Scientist: The target is GbpR, a helix-turn-helix transcriptional regulator from Alphaproteobacteria, and the binder is a nanobody, numbered sequentially along its chain.

Target: MKLEEKHLAQLAAVVDAGGVTAGAARLGLSQPAVSRTLSALEIRVGEPLFRPGRRPLEPTLIGAQLAHHGRVILEASRQASETVAKFRAGSVGTIRIAGVPFFMDAFISVMIGEF

Starting nanobody: EVQLVESGGGLVQAGDSLRLSCTASGRTSGIDTMAWFRQAPGKEREFVSVIGLRFGYTDYADSVRGRFSISADSAKNTVYLQMNSLKPEDTAVYYCAVTEIPYYGGDLDPDDVDHWGQGTQVTVSS

Here is the predicted structure of the unmutated complex.
């Protein structure tokens, strides 16, 4: 049995938000779409992922364990996005120096003052 | 087409109990969620209770929590609402509702309901 990474990520979002509507909003998805994903996941697992009647929505033991794996997936995705942002910031930060002493001193003073 | 038949309404006194039922017939294979709404005279239709049919997830409006209990018999495509400790404020037409959207908590949005019943009157006198 293979569990889909995106289903696990959606489960984690719902568990962390304490509800399907809030979890879906965090991911930019509709509540019905996330509900269908959770249903598909529960069918493959063969067990309920949430405890009945709890507010906020509370996972079962297996639901919480699978949500843990979903959090790892979400964190990896976040870190990948951060890597791209840092690469772009490094590229934008490149400065060409003209080589005149006064101009070099002015650049150094500005860079230090940005602390 | 899906047909919903509610029954069990009536006139009772405050503090009494009443049990509503709603049976779905026709093309029922897509129904994942059954719910109850109610509408009092001069008010908007409001959520009462909901049950997901696969795993039995349930929820209730705060005004009825602890007094009402929803259950389902999936073999009969029937949902029940046990209403205990009835108050005059519970007076309304009660509507059965169904949707193919799986249920995992919170109020059911009326815009997500696929089919409505005709309603059954519940009147609670003081």
């Amino acid at each position: 049995m293979k569990l889909e990474e995106k289903h696990l990520a959606q489960l984690a979002a719902v568990v962390d938000a304490g509800g399907v509507t809030a979890g879906a909003a965090r991911l930019g998805l509709s509540q019905p779409a996330v509900s269908r994903t959770l249903s598909a996941l529960e069918i493959r697992v063969g067990e309920p992922l949430f405890r009945p009647g709890r507010r906020p929505l509370e996972p079962t033991l297996i639901g919480a364990q699978l949500a843990h794996h979903g959090r790892v997936i979400l964190e990896a995705s976040r870190q990948a996005s951060e890597t791209v942002a840092k690469f772009r910031a490094g590229s934008v930060g490149t400065i060409r120096i003209a080589g005149v002493p006064f101009f070099m001193d002015a650049f150094i003073s500005v860079m230090i003052g940005e602390f | 087409e899906v047909q919903l038949v509610e029954s069990g309404g009536g006139l009772v006194q405050a503090g009494d109990s009443l049990r509503l039922s709603c049976t779905a017939s026709g093309r029922t294979s897509g129904i994942d969620t059954m719910a109850w709404f109610r509408q009092a005279p001069g008010k908007e239709r409001e959520f009462v209770s909901v049950i997901g049919l696969r795993f039995g997830y349930t929820d209730y409006a705060d005004s009825v929590r602890g007094r009402f209990s929803i259950s389902a018999d999936s073999a009969k495509n029937t949902v029940y609402l046990q209403m205990n400790s009835l108050k005059p404020e519970d007076t309304a037409v009660y509507y059965c509702a169904v949707t193919e959207i799986p249920y995992y908590g919170g109020d059911l949005d009326p815009d997500d309901v696929d089919h409505w019943g005709q309603g059954t009157q519940v009147t609670v006198s003081s």

Where does it sit?

Colleague: Its CDR3 lies against the target helix running through P32, S35, R36, S39 and E42, while CDR2 reaches toward the loop carrying F50, P52 and R55. All structures and outcomes here are computed, with no experiment behind them.

Scientist: Is the nanobody mutant with F55D and Y104F predicted to bind worse?

Colleague: Yes, far worse, with no reliable pose. Binder Y104 packs against target V20, S35, L38, S39, E42 and F50, and hydrogen-bonds to E42 and the backbone of L38 and S39. Phenylalanine lacks its hydroxyl. Meanwhile, aspartate replaces a ring resting on target E42 and P48, risking charge repulsion. Either could be responsible.

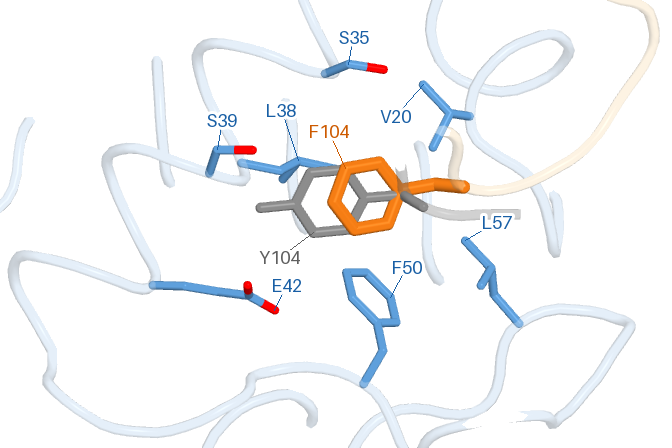
Y104F near target L38, S39 and E42, with the old side chain gray, the new one orange and target residues blue. The close-ups each come from a single predicted structure, whose polar contacts are dashed; the discussion ignores those that don't recur across predictions.

Scientist: Does I101L with D107L represent a predicted improvement?

Colleague: No, a regression, and the placement becomes uncertain. Binder I101 rests on target P32, and leucine branches differently, which may spoil that fit. Binder D107 only grazes target R55, but replacing it removes a favorable charge nearby.

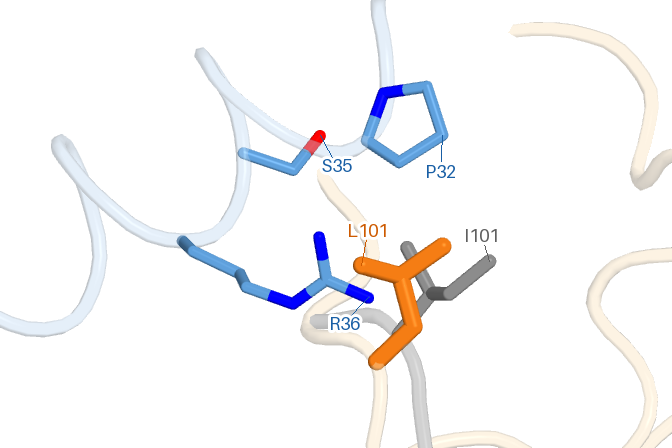
I101L beside target P32, S35 and R36.

Scientist: Do I101V and P102L improve the modelled complementarity?

Colleague: No, predicted binding worsens greatly, and no dependable pose emerges. Valine offers target P32 less surface. Binder P102 lies against target S35, R36 and S39; leucine is bulkier and gives up proline's backbone restraint, so it may unsettle the loop.

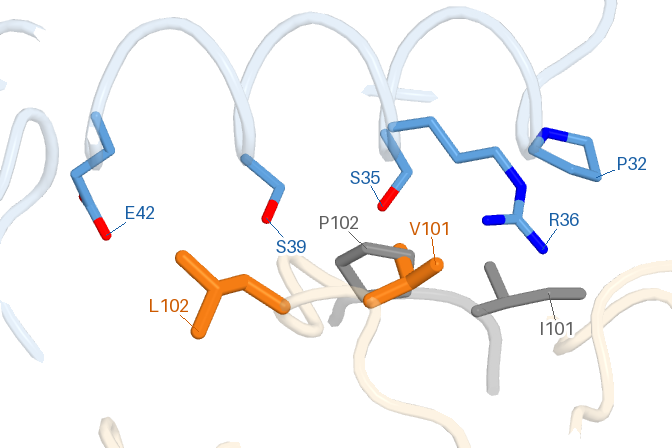
P102L and I101V with target P32, S35, R36 and S39.

Scientist: What is the expected outcome of R54Y with Y104G, relative to the running best?

Colleague: Likely much impaired, with no settled docking. Glycine removes the whole ring at binder position 104, presumably leaving a cavity. Binder R54, which leans on target I43, also loses its charge.

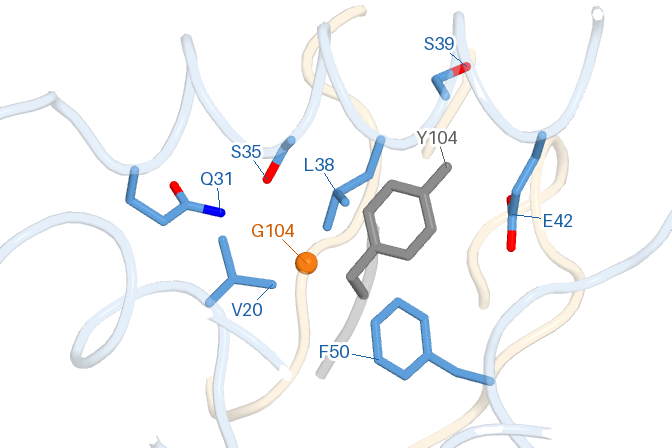
Y104G laid onto the earlier design's pose, with target V20, L38 and F50.

Scientist: Is the I101L, D112T mutant expected to bind worse?

Colleague: Yes, worse. Binder L101 still meets target P32 and also reaches R36, while T112 loses the aspartate's faint contact with target Q31 and P32. These contacts don't explain the decline. Both I101L mutants fare worse, which casts suspicion on leucine without isolating it.

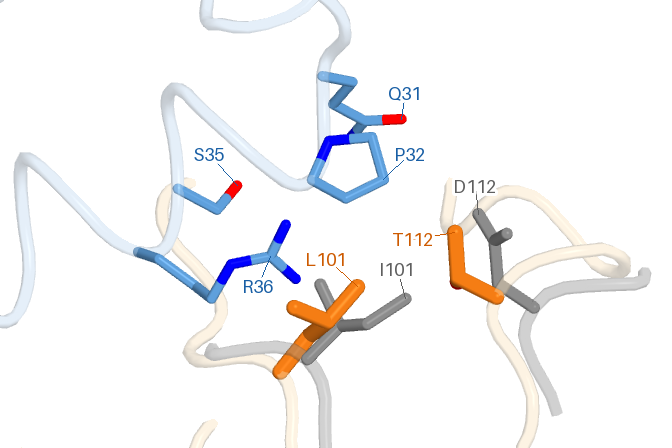
I101L and D112T near target Q31, P32 and R36.

Scientist: Are D59L and Y104R a predicted improvement?

Colleague: No, a large regression, without a trustworthy pose. Leucine cannot keep binder D59's salt bridge to target R55. Arginine at 104 might reach target E42, but it brings a flexible, charged chain to a partly hydrophobic pocket.

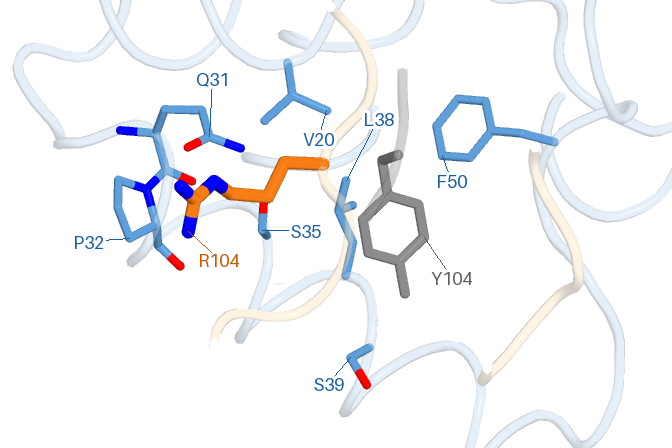
Y104R laid onto the earlier design's pose, with target V20, L38 and F50.

Scientist: Do Y57W and Y104I make the modelled fit better?

Colleague: No, binding is predicted to be far worse, and the pose is unresolved. Binder Y57 packs on target E42, F50 and P52, hydrogen-bonding to E42 and the F50 backbone; tryptophan may not fit there. Isoleucine at 104 stays hydrophobic but has neither tyrosine's reach nor its hydroxyl.

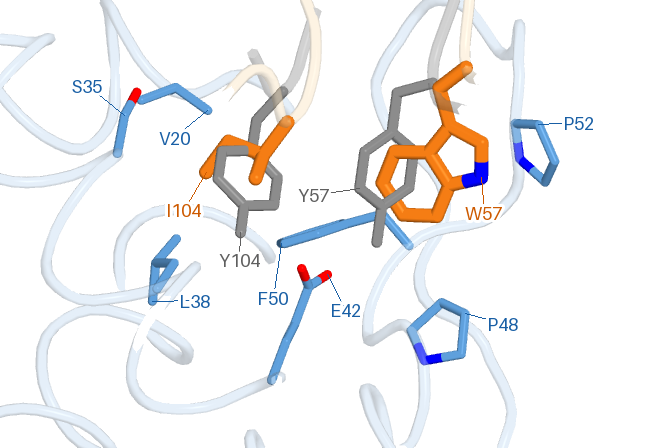
Y104I and Y57W with target L38, E42, F50 and P52.

Scientist: How should T99S with D107T compare with the running best?

Colleague: Likely comparable. Binder position 99 makes no lasting target contact either way, and T107 gives up only a marginal touch on target R55. Binder Y57 adds packing on target R51, to no evident benefit. The starting design remains the running best.

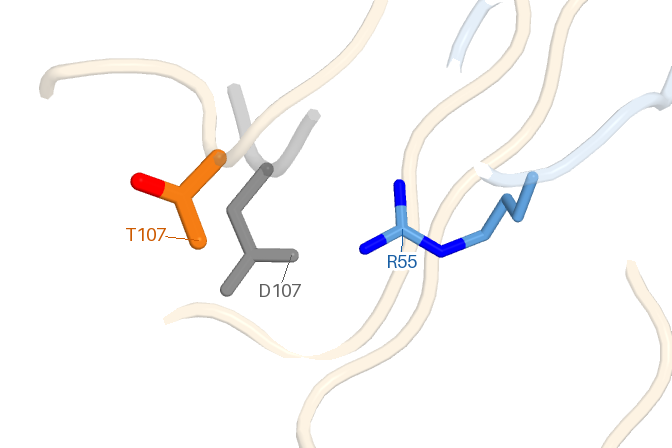
D107T near target R55.

Scientist: Is the Y57D, E100D mutant predicted to bind worse?

Colleague: No, better. In CDR3, binder E100 only brushes target R36, whereas the shorter D100 forms a salt bridge with it. Binder D57 gives up the tyrosine's contacts and just skims target G53. Binder F55 leaves target E42, while binder R54 moves off I43 to hydrogen-bond with S39 and form a salt bridge with E42. Removing the ring may free E42 for that pairing, though credit cannot be divided. Both replacements carry forward.

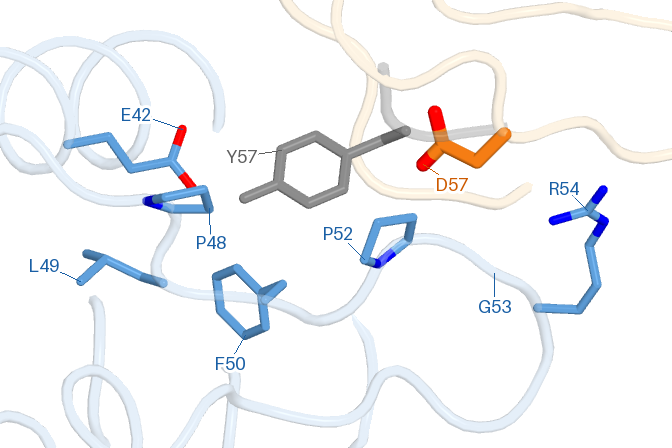
Y57D with target E42, F50, P52 and G53.

Scientist: Does R54Q with P102T represent a predicted improvement?

Colleague: No, a steep regression, with no convincing pose. Glutamine can hydrogen-bond but cannot replace binder R54's salt bridge to target E42. Threonine removes the rigid proline ring lying against target S35, R36 and S39.

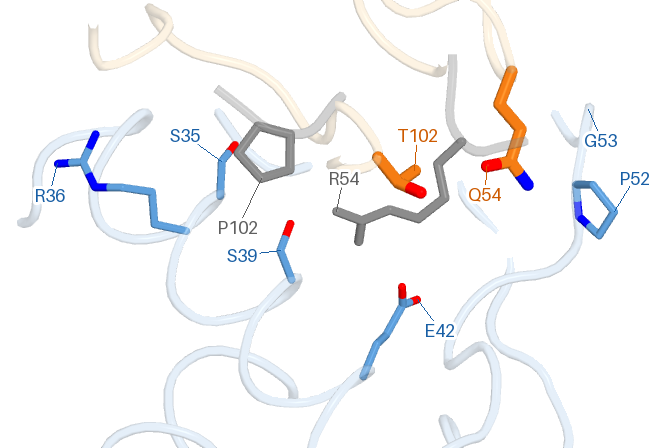
P102T and R54Q with target S35, R36, S39 and E42.

Scientist: Do F55Y and T58W improve the modelled complementarity?

Colleague: Yes, predicted binding improves. Binder Y55 keeps the packing on target P48, adds P52 and hydrogen-bonds to E42. Binder T58 has no stable contact, whereas W58 packs on target R55 and hydrogen-bonds to it through the backbone. Binder D57 also gains a hydrogen bond to the target's G53 backbone. CDR2 seems to hold the target loop more fully, and this mutant becomes the running best.

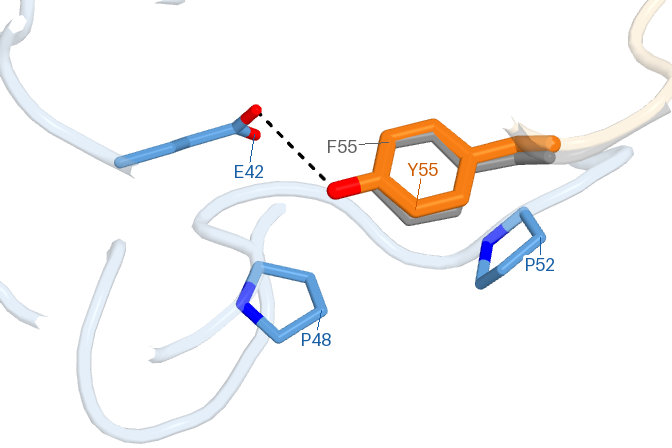
F55Y with target E42, P48 and P52.

Scientist: What is expected of R54S with Y104Q?

Colleague: Binding is likely far weaker, and no pose is credible. Serine at binder position 54 is short and uncharged, so it cannot keep the salt bridge to target E42. Glutamine at 104 offers hydrogen bonds but no aromatic face for target V20, L38 and F50.

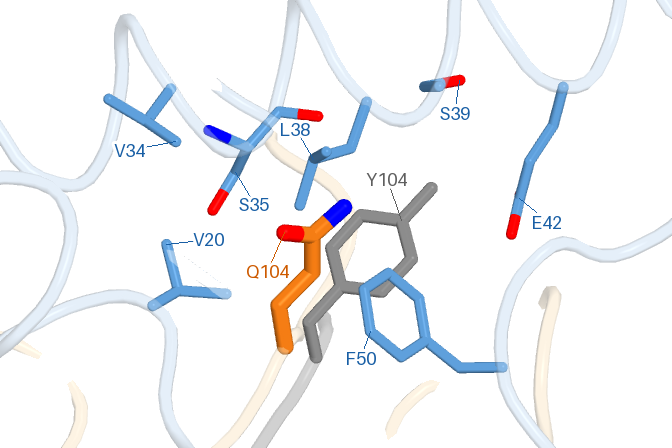
Y104Q laid onto the earlier design's pose, with target V20, L38, E42 and F50.

Scientist: Is the D100T, Y104H mutant predicted to bind worse?

Colleague: Yes, much worse, and it cannot be placed with confidence. Threonine removes the charge pairing binder D100 with target R36. Histidine is aromatic and polar, but probably too short to both fill tyrosine's space and reach target E42.

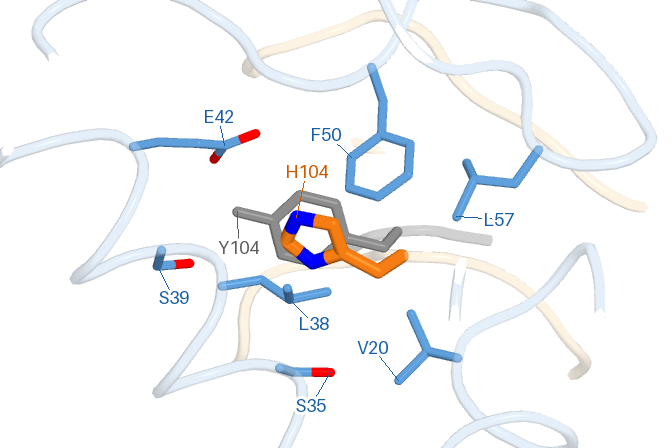
Y104H with target L38, S39, E42 and F50.

Scientist: Are Y55T and T99S a predicted improvement?

Colleague: Yes, an improvement. Binder T55 loses the tyrosine's hydrogen bond and packing, retaining only light contact with target E42 and P52, and S99 stays off the interface. The gains appear nearby: binder R54 packs on target S39, binder D57 forms a salt bridge with target R55, and binder W58 packs on target P52. A smaller residue at 55 may let CDR2 settle closer. T99S was part of an earlier neutral mutant, which points toward Y55T without proving it. Both carry forward.

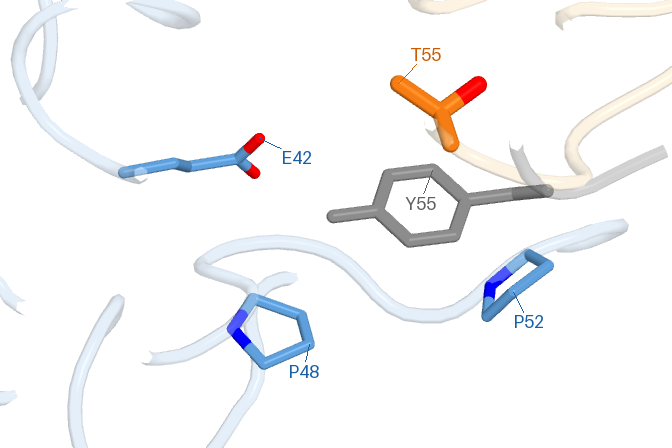
Y55T with target E42, P48 and P52.

Scientist: Do D100Y and P102H improve the modelled fit?

Colleague: No, predicted binding worsens sharply, leaving no reliable pose. The binder loses its acidic partner for target R36, and larger rings arrive where compact residues meet the target helix, probably crowding it.

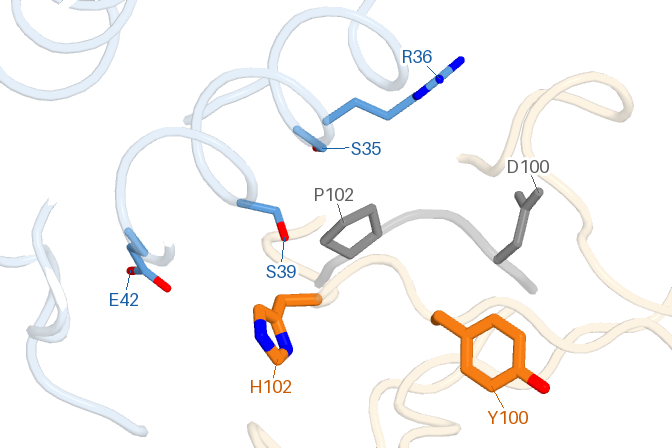
P102H and D100Y with target S35, R36 and S39.

Scientist: What is the expected outcome of W58A with Y104L?

Colleague: Likely severely impaired, with the docking uncertain. Alanine removes the broad surface that binder W58 lays over target P52 and G53. Leucine at 104 is hydrophobic, but its side chain cannot hydrogen-bond to target E42 or S39.

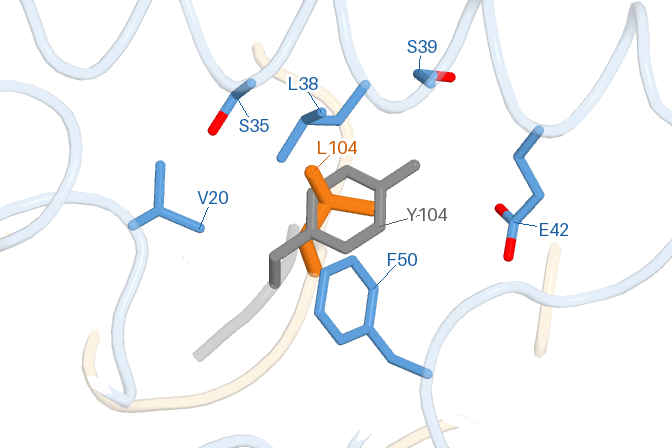
Y104L with target V20, L38, S39, E42 and F50.

Scientist: Which design is best overall?

Colleague: The one carrying F55T, Y57D, T58W, T99S and E100D relative to the start. It is predicted to bind far better than the starting nanobody, with a confidently modelled interface.

Final nanobody: EVQLVESGGGLVQAGDSLRLSCTASGRTSGIDTMAWFRQAPGKEREFVSVIGLRTGDWDYADSVRGRFSISADSAKNTVYLQMNSLKPEDTAVYYCAVSDIPYYGGDLDPDDVDHWGQGTQVTVSS

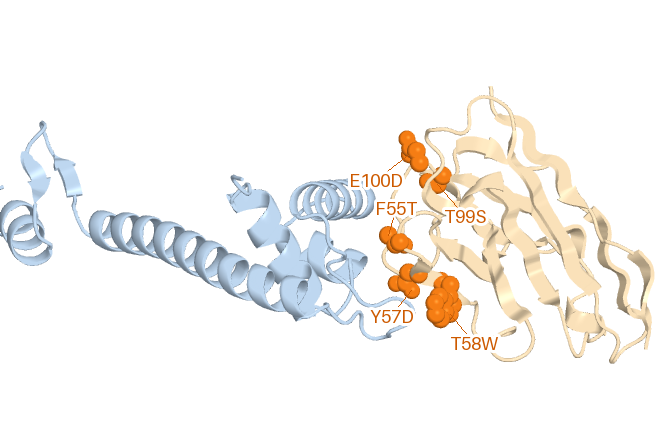
The whole final complex, with the target pale blue, the binder pale orange and side chains that differ from the start as orange spheres.

Scientist: What does this target want from a binder?

Colleague: In CDR3, the predictions favor tyrosine at 104, packing against target V20, L38 and F50 while hydrogen-bonding to E42 and the S39 backbone. They also favor compact proline at 102 against the helix and isoleucine at 101 on target P32. Every mutant replacing Y104 or P102 is predicted to bind far worse, although each carries another replacement too.

Around that core, they favor matched charges: binder R54 for target E42, binder D100 for target R36, and binder D57 and D59 for target R55. In CDR2, tryptophan at 58 suits the target's P52 and G53, alongside a small threonine at 55. The changes to avoid appear to be neutralizing those charges, adding bulk at 102, and giving up either the ring or the hydroxyl at 104.